Side-chain edits in a nanobody designed against an IrrE N-terminal-like protein

The target is an IrrE N-terminal-like domain-containing protein from Corynebacterium.

Target sequence: MIDALIATAERRGYRVAWHRGGPKAAWMPPVTISLRLGMSDTQTLCALAHELGHAVHGDPPGHTGACERRADLFAARLLIDPDEYRRAEAIYGTAPARLAEELGVTQHLLCVWKTIFERTKINVR

Starting nanobody sequence: QVQLVESGGGMVQPGGSLRLSCAASGFDFGWYLMSWVRRAPGKGPEWVSDIFPDESITWYADSVKGRFTISRDNAKNTLYLQMNSLKPEDTALYYCARFSVRSPPGLSHWGQGTQVTVSS

Here is the predicted structure of the unmutated complex.
């Protein structure tokens, strides 16, 4: 997962770098996404996807709440495949913690994704 | 089964325009990030453009920015690429692809491609 996302970012001209201490991640215009060393693989993946959301939107450093929500929506759609979600839900049930673990994402991003997924559905049985 | 079928390629002179289409079936098209990818003769795949499900976010390679426009019609399950101001270096086989973070290099399903040739 993380290697595919790093490759995606680098192919598009972004630079993925690493730092010690401080924030989990930072979007540093014009091309740099920096990630904190020592995070779990899941935390690192979600942080990269979130900062990539800022990068593709051209957000300035020191973001607002609207920019953060937009970056979360970007990351959720990028990391969670609806077909993979349906398979995982069928096997592991709907409990958020277990499902997020099986999908390799944070519970926060799974919740964000579910709001998009539920909003795009008309009432189904 | 996932199917992606590209069309609209052809031969065109430099400075010309083409519009590519990709008909999608076998999956919930409107939920997926979709991409255009191209392969020039003797080269590996080059990512061209992405579009998010709600059309709010598009992304372009520097080599095509300002000349190419990606779009989608979720009601028709169709992805588009409008290519303007075409150059000889745009000559390639163009593929429609579905994104997946689980599939290296991030693309899980591809069409057969449509050939674009830009020459005098």
């Amino acid at each position: 997962m993380i290697d595919a996302l790093i490759a995606t970012a680098e192919r598009r001209g972004y630079r993925v770098a690493w730092h010690r201490g401080g924030p989990k991640a930072a979007w540093m215009p014009p091309v740099t996404i920096s990630l904190r060393l020592g995070m779990s693989d899941t935390q690192t993946l979600c942080a990269l996807a979130h900062e990539l959301g800022h990068a593709v939107h051209g957000d300035p450093p020191g973001h607002t709440g609207a920019c953060e929500r937009r970056a979360d929506l970007f990351a959720a759609r990028l990391l969670i495949d609806p077909d993979e979600y349906r398979r995982a839900e069928a096997i592991y049930g709907t409990a958020p913690a277990r499902l997020a673990e099986e999908l390799g994402v944070t519970q926060h991003l799974l919740c964000v994704w579910k709001t998009i997924f539920e909003r795009t559905k008309i009432n189904v049985r | 089964q996932v199917q992606l079928v590209e069309s609209g390629g052809g031969m065109v002179q430099p400075g010309g325009s083409l519009r590519l289409s990709c008909a999608a079936s076998g999956f919930d098209f409107g939920w997926y990030l979709m991409s255009w990818v191209r392969r020039a003769p003797g080269k590996g795949p080059e990512w061209v453009s992405d579009i998010f499900p709600d059309e709010s976010i598009t992304w372009y390679a520097d080599s095509v920015k300002g000349r190419f426009t990606i779009s989608r019609d979720n009601a028709k399950n169709t992805l588009y690429l409008q290519m303007n101001s075409l150059k000889p270096e745009d000559t390639a086989l163009y593929y429609c692809a579905r994104f997946s973070v689980r599939s290296p290099p991030g693309l899980s399903h591809w069409g057969q491609g449509t050939q674009v040739t830009v020459s005098s």

All structures and effects on binding described here are predicted by computation, and none has been measured.

The first mutant combines E55D in CDR2 with V101I and P105G in CDR3, and the modeled complex suggests tighter binding than in the starting design. Isoleucine keeps the valine's contacts with target M1 and L79 and also reaches L5, plausibly filling this hydrophobic patch better. Glycine preserves the backbone hydrogen bond to target R11, and neither acid at position 55 makes a lasting contact. No edit can take sole credit, and all three enter the template, the best design so far, on which new mutants are built.

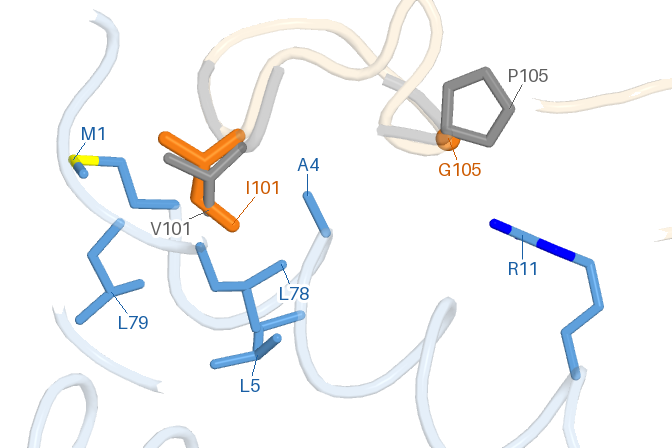
V101I and P105G near target M1, L5, R11 and L79, with old side chains gray, new ones orange and target residues blue. In every panel, a dashed line is a polar contact in that particular model; only those that persist from model to model count as bonds in the text.

The D28Q mutant should bind about as avidly as the template. This CDR1 aspartate has no persistent partner in the template, and the longer, neutral glutamine only grazes target R86, T120 and V124. Such glancing contacts appear to add little, and D28 stays.

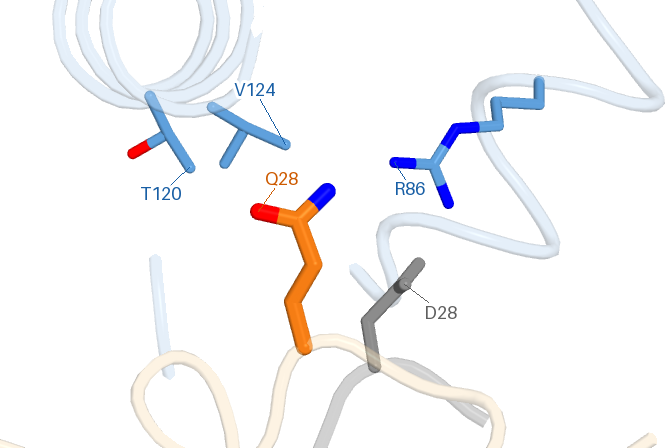
D28Q beside target R86, T120 and V124.

According to the prediction, W31Y, F52V and R102V together make the binder worse at holding the target. In CDR1, tyrosine gives up target F117 and T120 but meets R77 and hydrogen-bonds to W113 and the I80 backbone. In CDR2, V52 still meets target F74, although binder I57 no longer does. In CDR3, V102 retains target M1 but loses the salt bridge to E84 and the hydrogen bond to the L103 backbone. These polar losses are a plausible, unisolated cause, and the template stands.

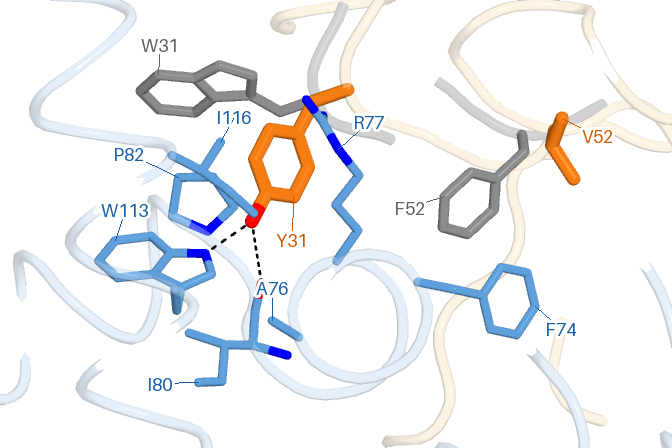
W31Y and F52V with target F74, R77, I80, P82 and W113.

If F52Q, D55G and I101V go ahead, the template is expected to remain the better binder. The edited positions hardly explain why, since Q52 still lies against target F74, V101 here retains M1, L5 and L79, and position 55 stays free. Elsewhere, binder D50 gains a salt bridge to target R11, while binder W47 and I57 part from target R12 and F74, respectively. The edits are dropped.

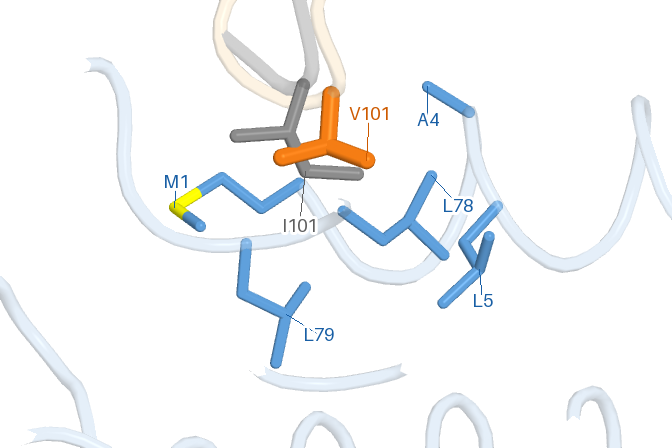
I101V among target M1, A4, L5, L78 and L79.

Binding by the variant with W59K and R98K is predicted to surpass that of the template. The edited residues themselves lose contacts: K59 in CDR2 keeps target V56 but not R12 or F74, and K98 in CDR3 trades a salt bridge with target D83 for a brush with D81. The benefit may be indirect, as binder W31 gains a hydrogen bond to the backbone of target R77, binder F52 reaches target V56, and binder F99 reaches target T8. Both lysines join the template.

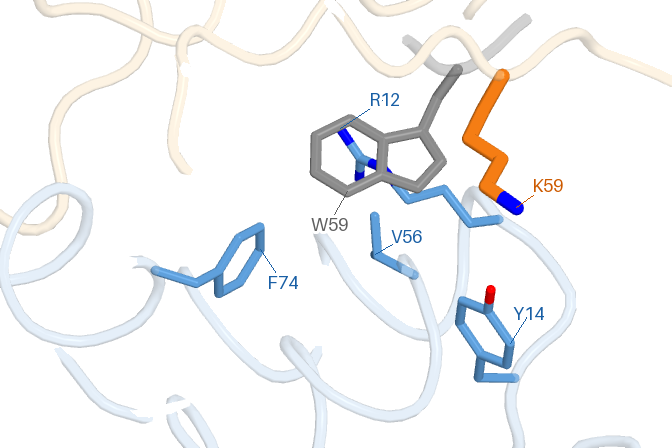
W59K with target R12, Y14, V56 and F74.

The modeled complex suggests that F52V with I101F greatly loosens binding relative to the new template. Valine leaves target V56 and scarcely reaches F74. Phenylalanine at 101 exchanges target L5 for L45 and L78, and binder W31 loses its hydrogen bond to target R77. Shrinking one hydrophobic residue while enlarging another may seat the loops less well, though their shares cannot be separated. Neither edit is kept.

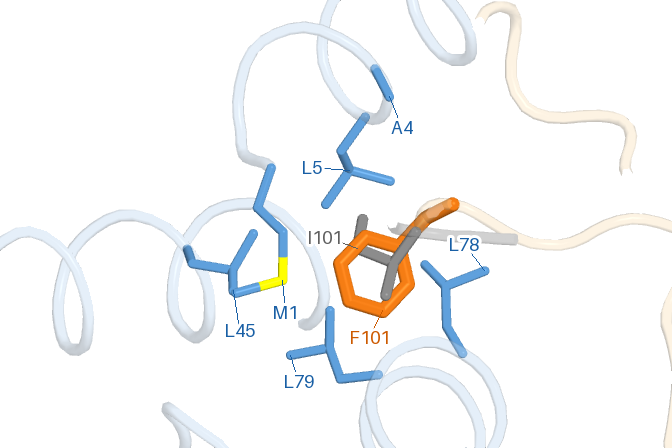
I101F among target M1, L5, L45, L78 and L79.

The mutant carrying F99Y and I101V should bind less avidly than the template. In CDR3, tyrosine rests on target T8 and L78 just as phenylalanine does, while the shorter valine loses target L5. Thinner hydrophobic packing could be responsible, as could the cost of placing a hydroxyl near a nonpolar surface. The template keeps F99 and I101.

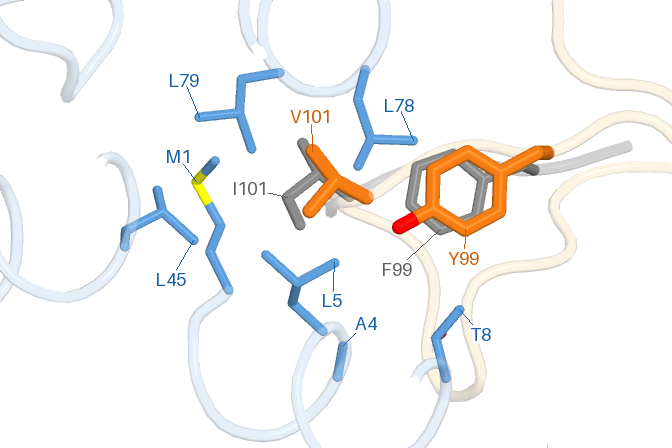
F99Y and I101V with target M1, L5, T8, L78 and L79.

According to the prediction, G30K, P53M and S100P, one in each CDR, make the binder much worse at holding the target. K30 loses the glycine's faint contact with target R77, M53 lies against R77 as proline does, and P100 only skims target M1. The whole nanobody shifts, breaking the hydrogen bond from its W31 to target R77 and separating its I57 and I101 from target V56 and M1. Altering glycine and proline positions may reshape the loops, and the edits are discarded.

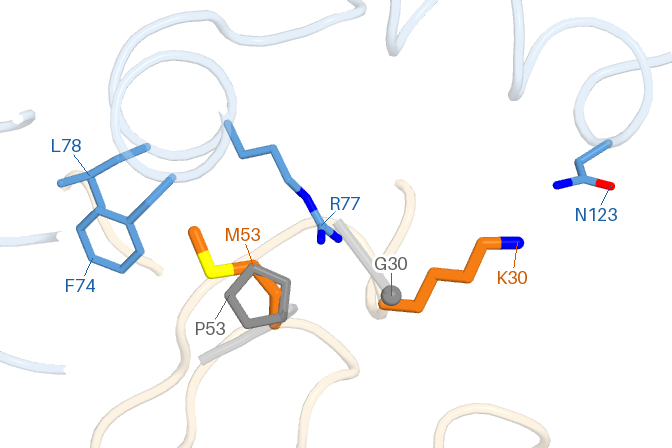
G30K and P53M near target F74, R77, L78 and N123.

If D50T goes ahead alone, the template is expected to be by far the better binder. D50 in CDR2 lies against target R12 and forms a salt bridge with it, which neutral threonine cannot do. The mutant cannot be placed reliably on the target, so its contacts are unknown, but loss of the charge pair is the likely explanation. D50 is retained.

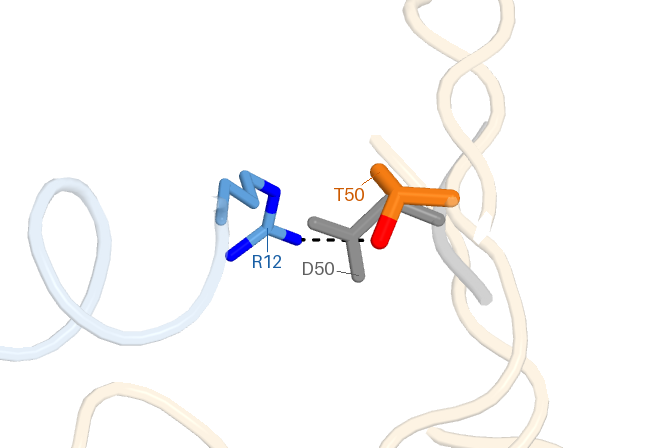
D50T and target R12.

Predicted binding by the variant with D55L, I101W and G105I resembles that of the template. Tryptophan keeps target M1, L5 and L79, adds L45 and hydrogen-bonds to the L79 backbone. However, I105 replaces the backbone hydrogen bond to target R11 with simple packing, L55 loses light contacts with target H57 and R70, and binder R102 no longer rests against target E84. Gains and losses may cancel, and the template is unchanged.

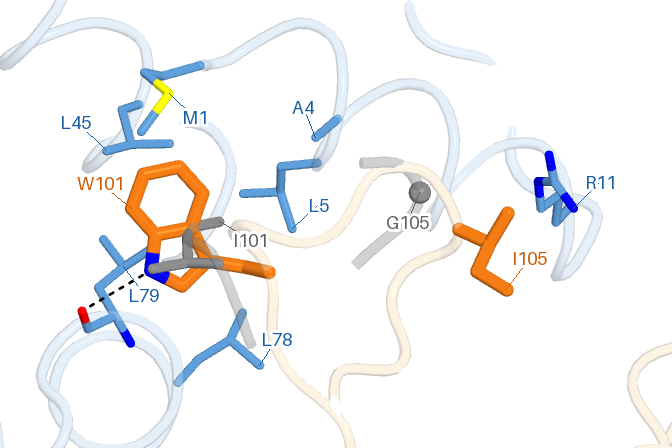
I101W and G105I with target M1, L5, R11, L45 and L79.

The modeled complex suggests that L33I with D50G loosens binding sharply against the template. The CDR1 residue at 33 is marginal in both forms, keeping a slight contact with target L78 and losing one with R12. Glycine at 50 removes both the packing and the salt bridge with target R12, probably the main harm given the D50T result. Binder W31 also loses its hydrogen bond, and binder F99 leaves target T8. Both edits are set aside.

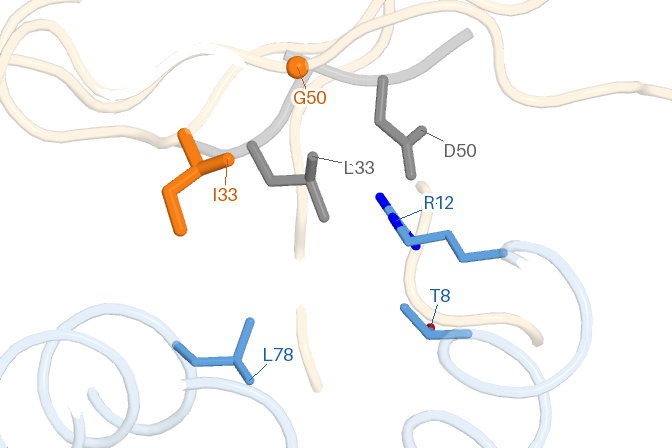
L33I and D50G with target T8, R12 and L78.

The mutant with D50S, D54A and G105L should bind far less avidly than the template. Serine still hydrogen-bonds to target R12 but offers no countercharge. L105 loses the backbone hydrogen bond to target R11 and merely brushes that helix, while binder I101 leaves target L5. Closer contact between binder A54 and target R77 and a new hydrogen bond from binder D55 to target H57 do not compensate. The result again points to the charge at 50, and nothing is carried forward.

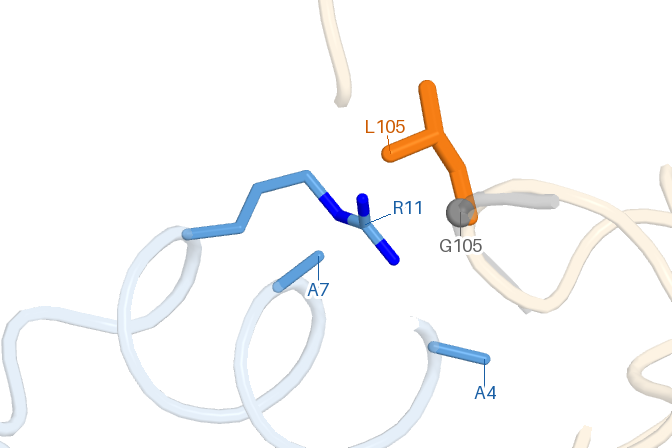
G105L beside target A4, A7 and R11.

According to the prediction, F99P and S100F leave the binder much worse at holding the target. Proline abandons the ring's contacts with target T8 and L78, and the new phenylalanine at 100 only grazes E84. Binder I101 picks up target L78, but binder Y32, I57 and R102 lose packing against target D81, V56 and E84, respectively. A ring one position along seems no substitute, and proline may also distort CDR3. The template stands.

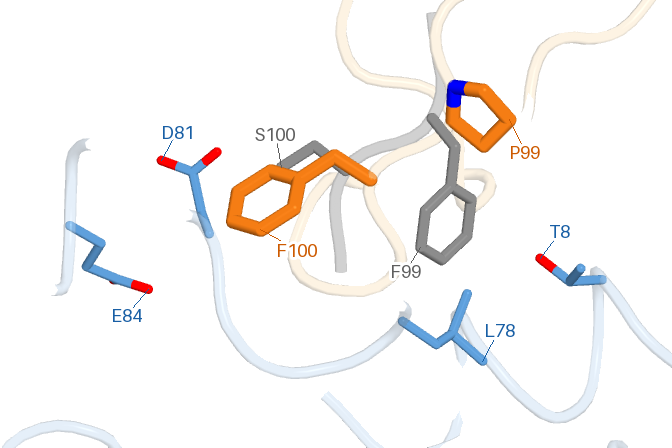
F99P and S100F with target T8, L78, D81 and E84.

If F52T goes ahead, the template is predicted to be outperformed. The small, polar threonine has only light contact with target R12, V56 and F74, whereas the ring sits firmly against the latter two. Around it, binder I57 gains a backbone hydrogen bond to target R12, binder K59 moves from target V56 to R12, and binder L107 meets target R11, although binder W47 and P53 lose target R12 and R77. Removing the ring may let CDR2 settle around R12. Size may not be the whole story, since valine and glutamine here appear in poorer mutants, albeit alongside other edits. F52T joins the template.

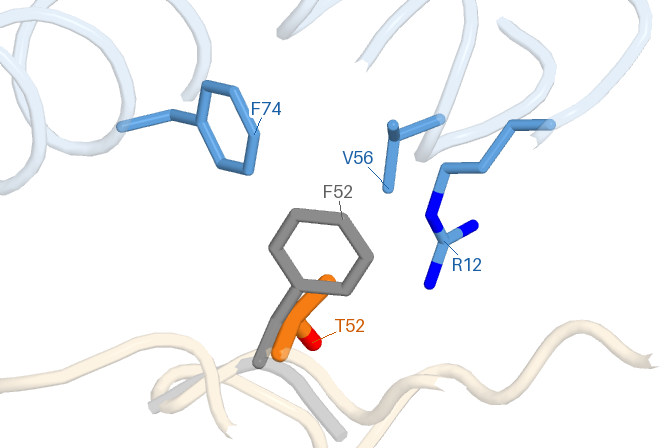
F52T with target R12, V56 and F74.

Binding by the variant with S56G and S108L is predicted to trail far behind that of the updated template. Neither serine, in CDR2 and CDR3 respectively, has a lasting contact with the target, and the mutant yields no trustworthy arrangement of the complex. The contacts therefore do not explain the loss, and both serines stay.

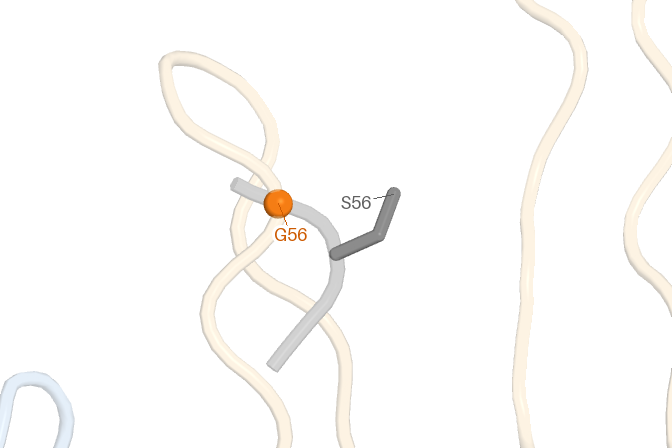
S56G, with no target residue near enough to be drawn.

The modeled complex suggests that W31D with I51W greatly loosens binding compared with the template. W31 spreads over target R77, P82, W113 and I116 and hydrogen-bonds to the R77 backbone, whereas the small, charged aspartate hardly reaches R77. The bulky W51 finds no partner, and its CDR2 neighbors D50, I57 and K59 lose packing or hydrogen bonding with target R12. Either edit could be damaging, despite new contacts by binder Y32, F99 and R102, and neither is adopted.

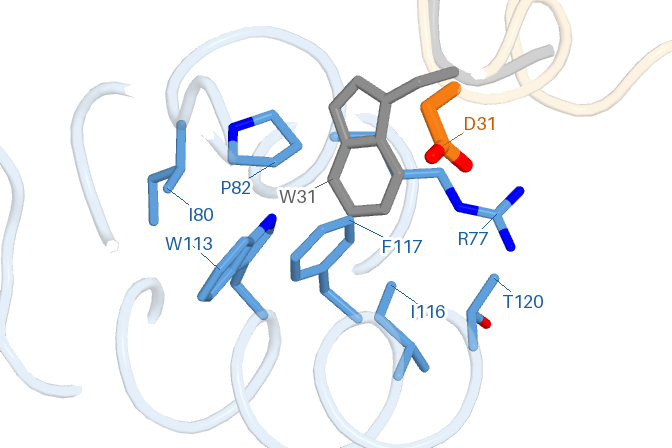
W31D with target R77, P82, W113 and I116.

The mutant with G30S and S103A should bind much as the template does. Before and after, position 30 in CDR1 lightly touches target R77 and position 103 in CDR3 lightly touches target A4. These small exchanges at the rim appear to be tolerated, but they are not carried forward.

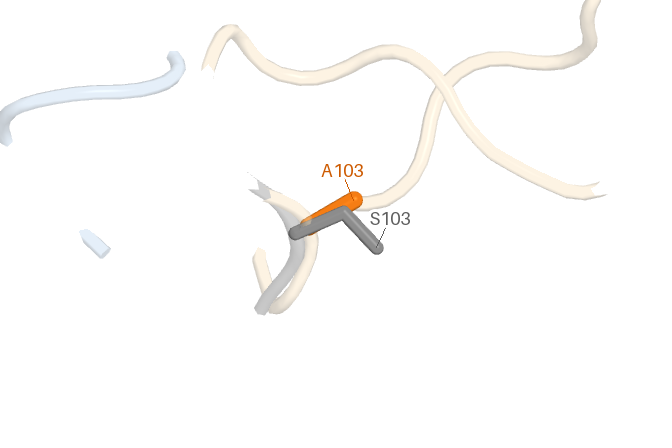
S103A, with no target residue close enough to show.

The best design overall carries F52T, E55D, W59K, R98K, V101I and P105G. It is predicted to bind far better than the starting nanobody, and its interface is modeled with confidence.

Final sequence: QVQLVESGGGMVQPGGSLRLSCAASGFDFGWYLMSWVRRAPGKGPEWVSDITPDDSITKYADSVKGRFTISRDNAKNTLYLQMNSLKPEDTALYYCAKFSIRSPGGLSHWGQGTQVTVSS

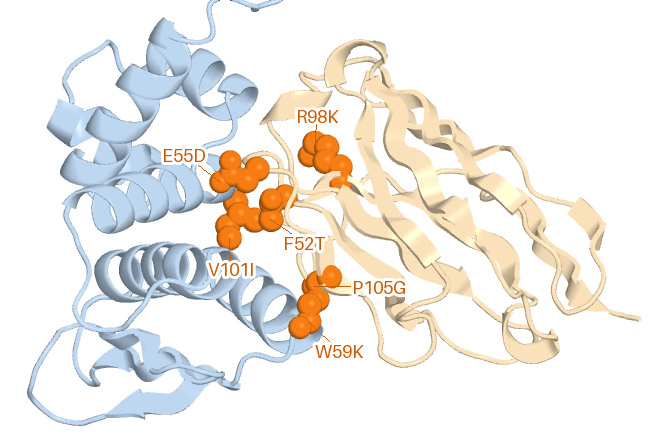
The whole final complex, with the target pale blue, the binder pale orange and side chains that differ from the start as orange spheres.

The predictions favor a binder organized around target R11 and R12. The clearest preference is for aspartate at binder position 50, opposite R12, as every mutant with a neutral residue there fares far worse. Binder K59 and the I57 backbone also hold R12, an arrangement that appears when threonine replaces phenylalanine at 52, the only improvement traced to a single edit. The I57 side chain covers target V56 and H57, while binder W47 in the framework, L107 and the G105 backbone engage target R11.

Elsewhere, the predictions favor hydrophobic packing bordered by polar contacts. Tryptophan at 31 suits the surface formed by target R77, P82, W113 and I116, and phenylalanine at 99 suits target L78. Isoleucine at 101 fits target M1, L5 and L79, with tryptophan tolerated in one combination. Binder Y32 and R102 supply a hydrogen bond to target D81 and a salt bridge to target E84. The changes to avoid are neutralizing position 50 and, on the less direct evidence of combined edits, shrinking 31, 99, 101 or 102, or adding or removing prolines at 53, 99 and 100. Even loop residues without a target contact, such as binder S56 and S108, cannot be assumed free to change.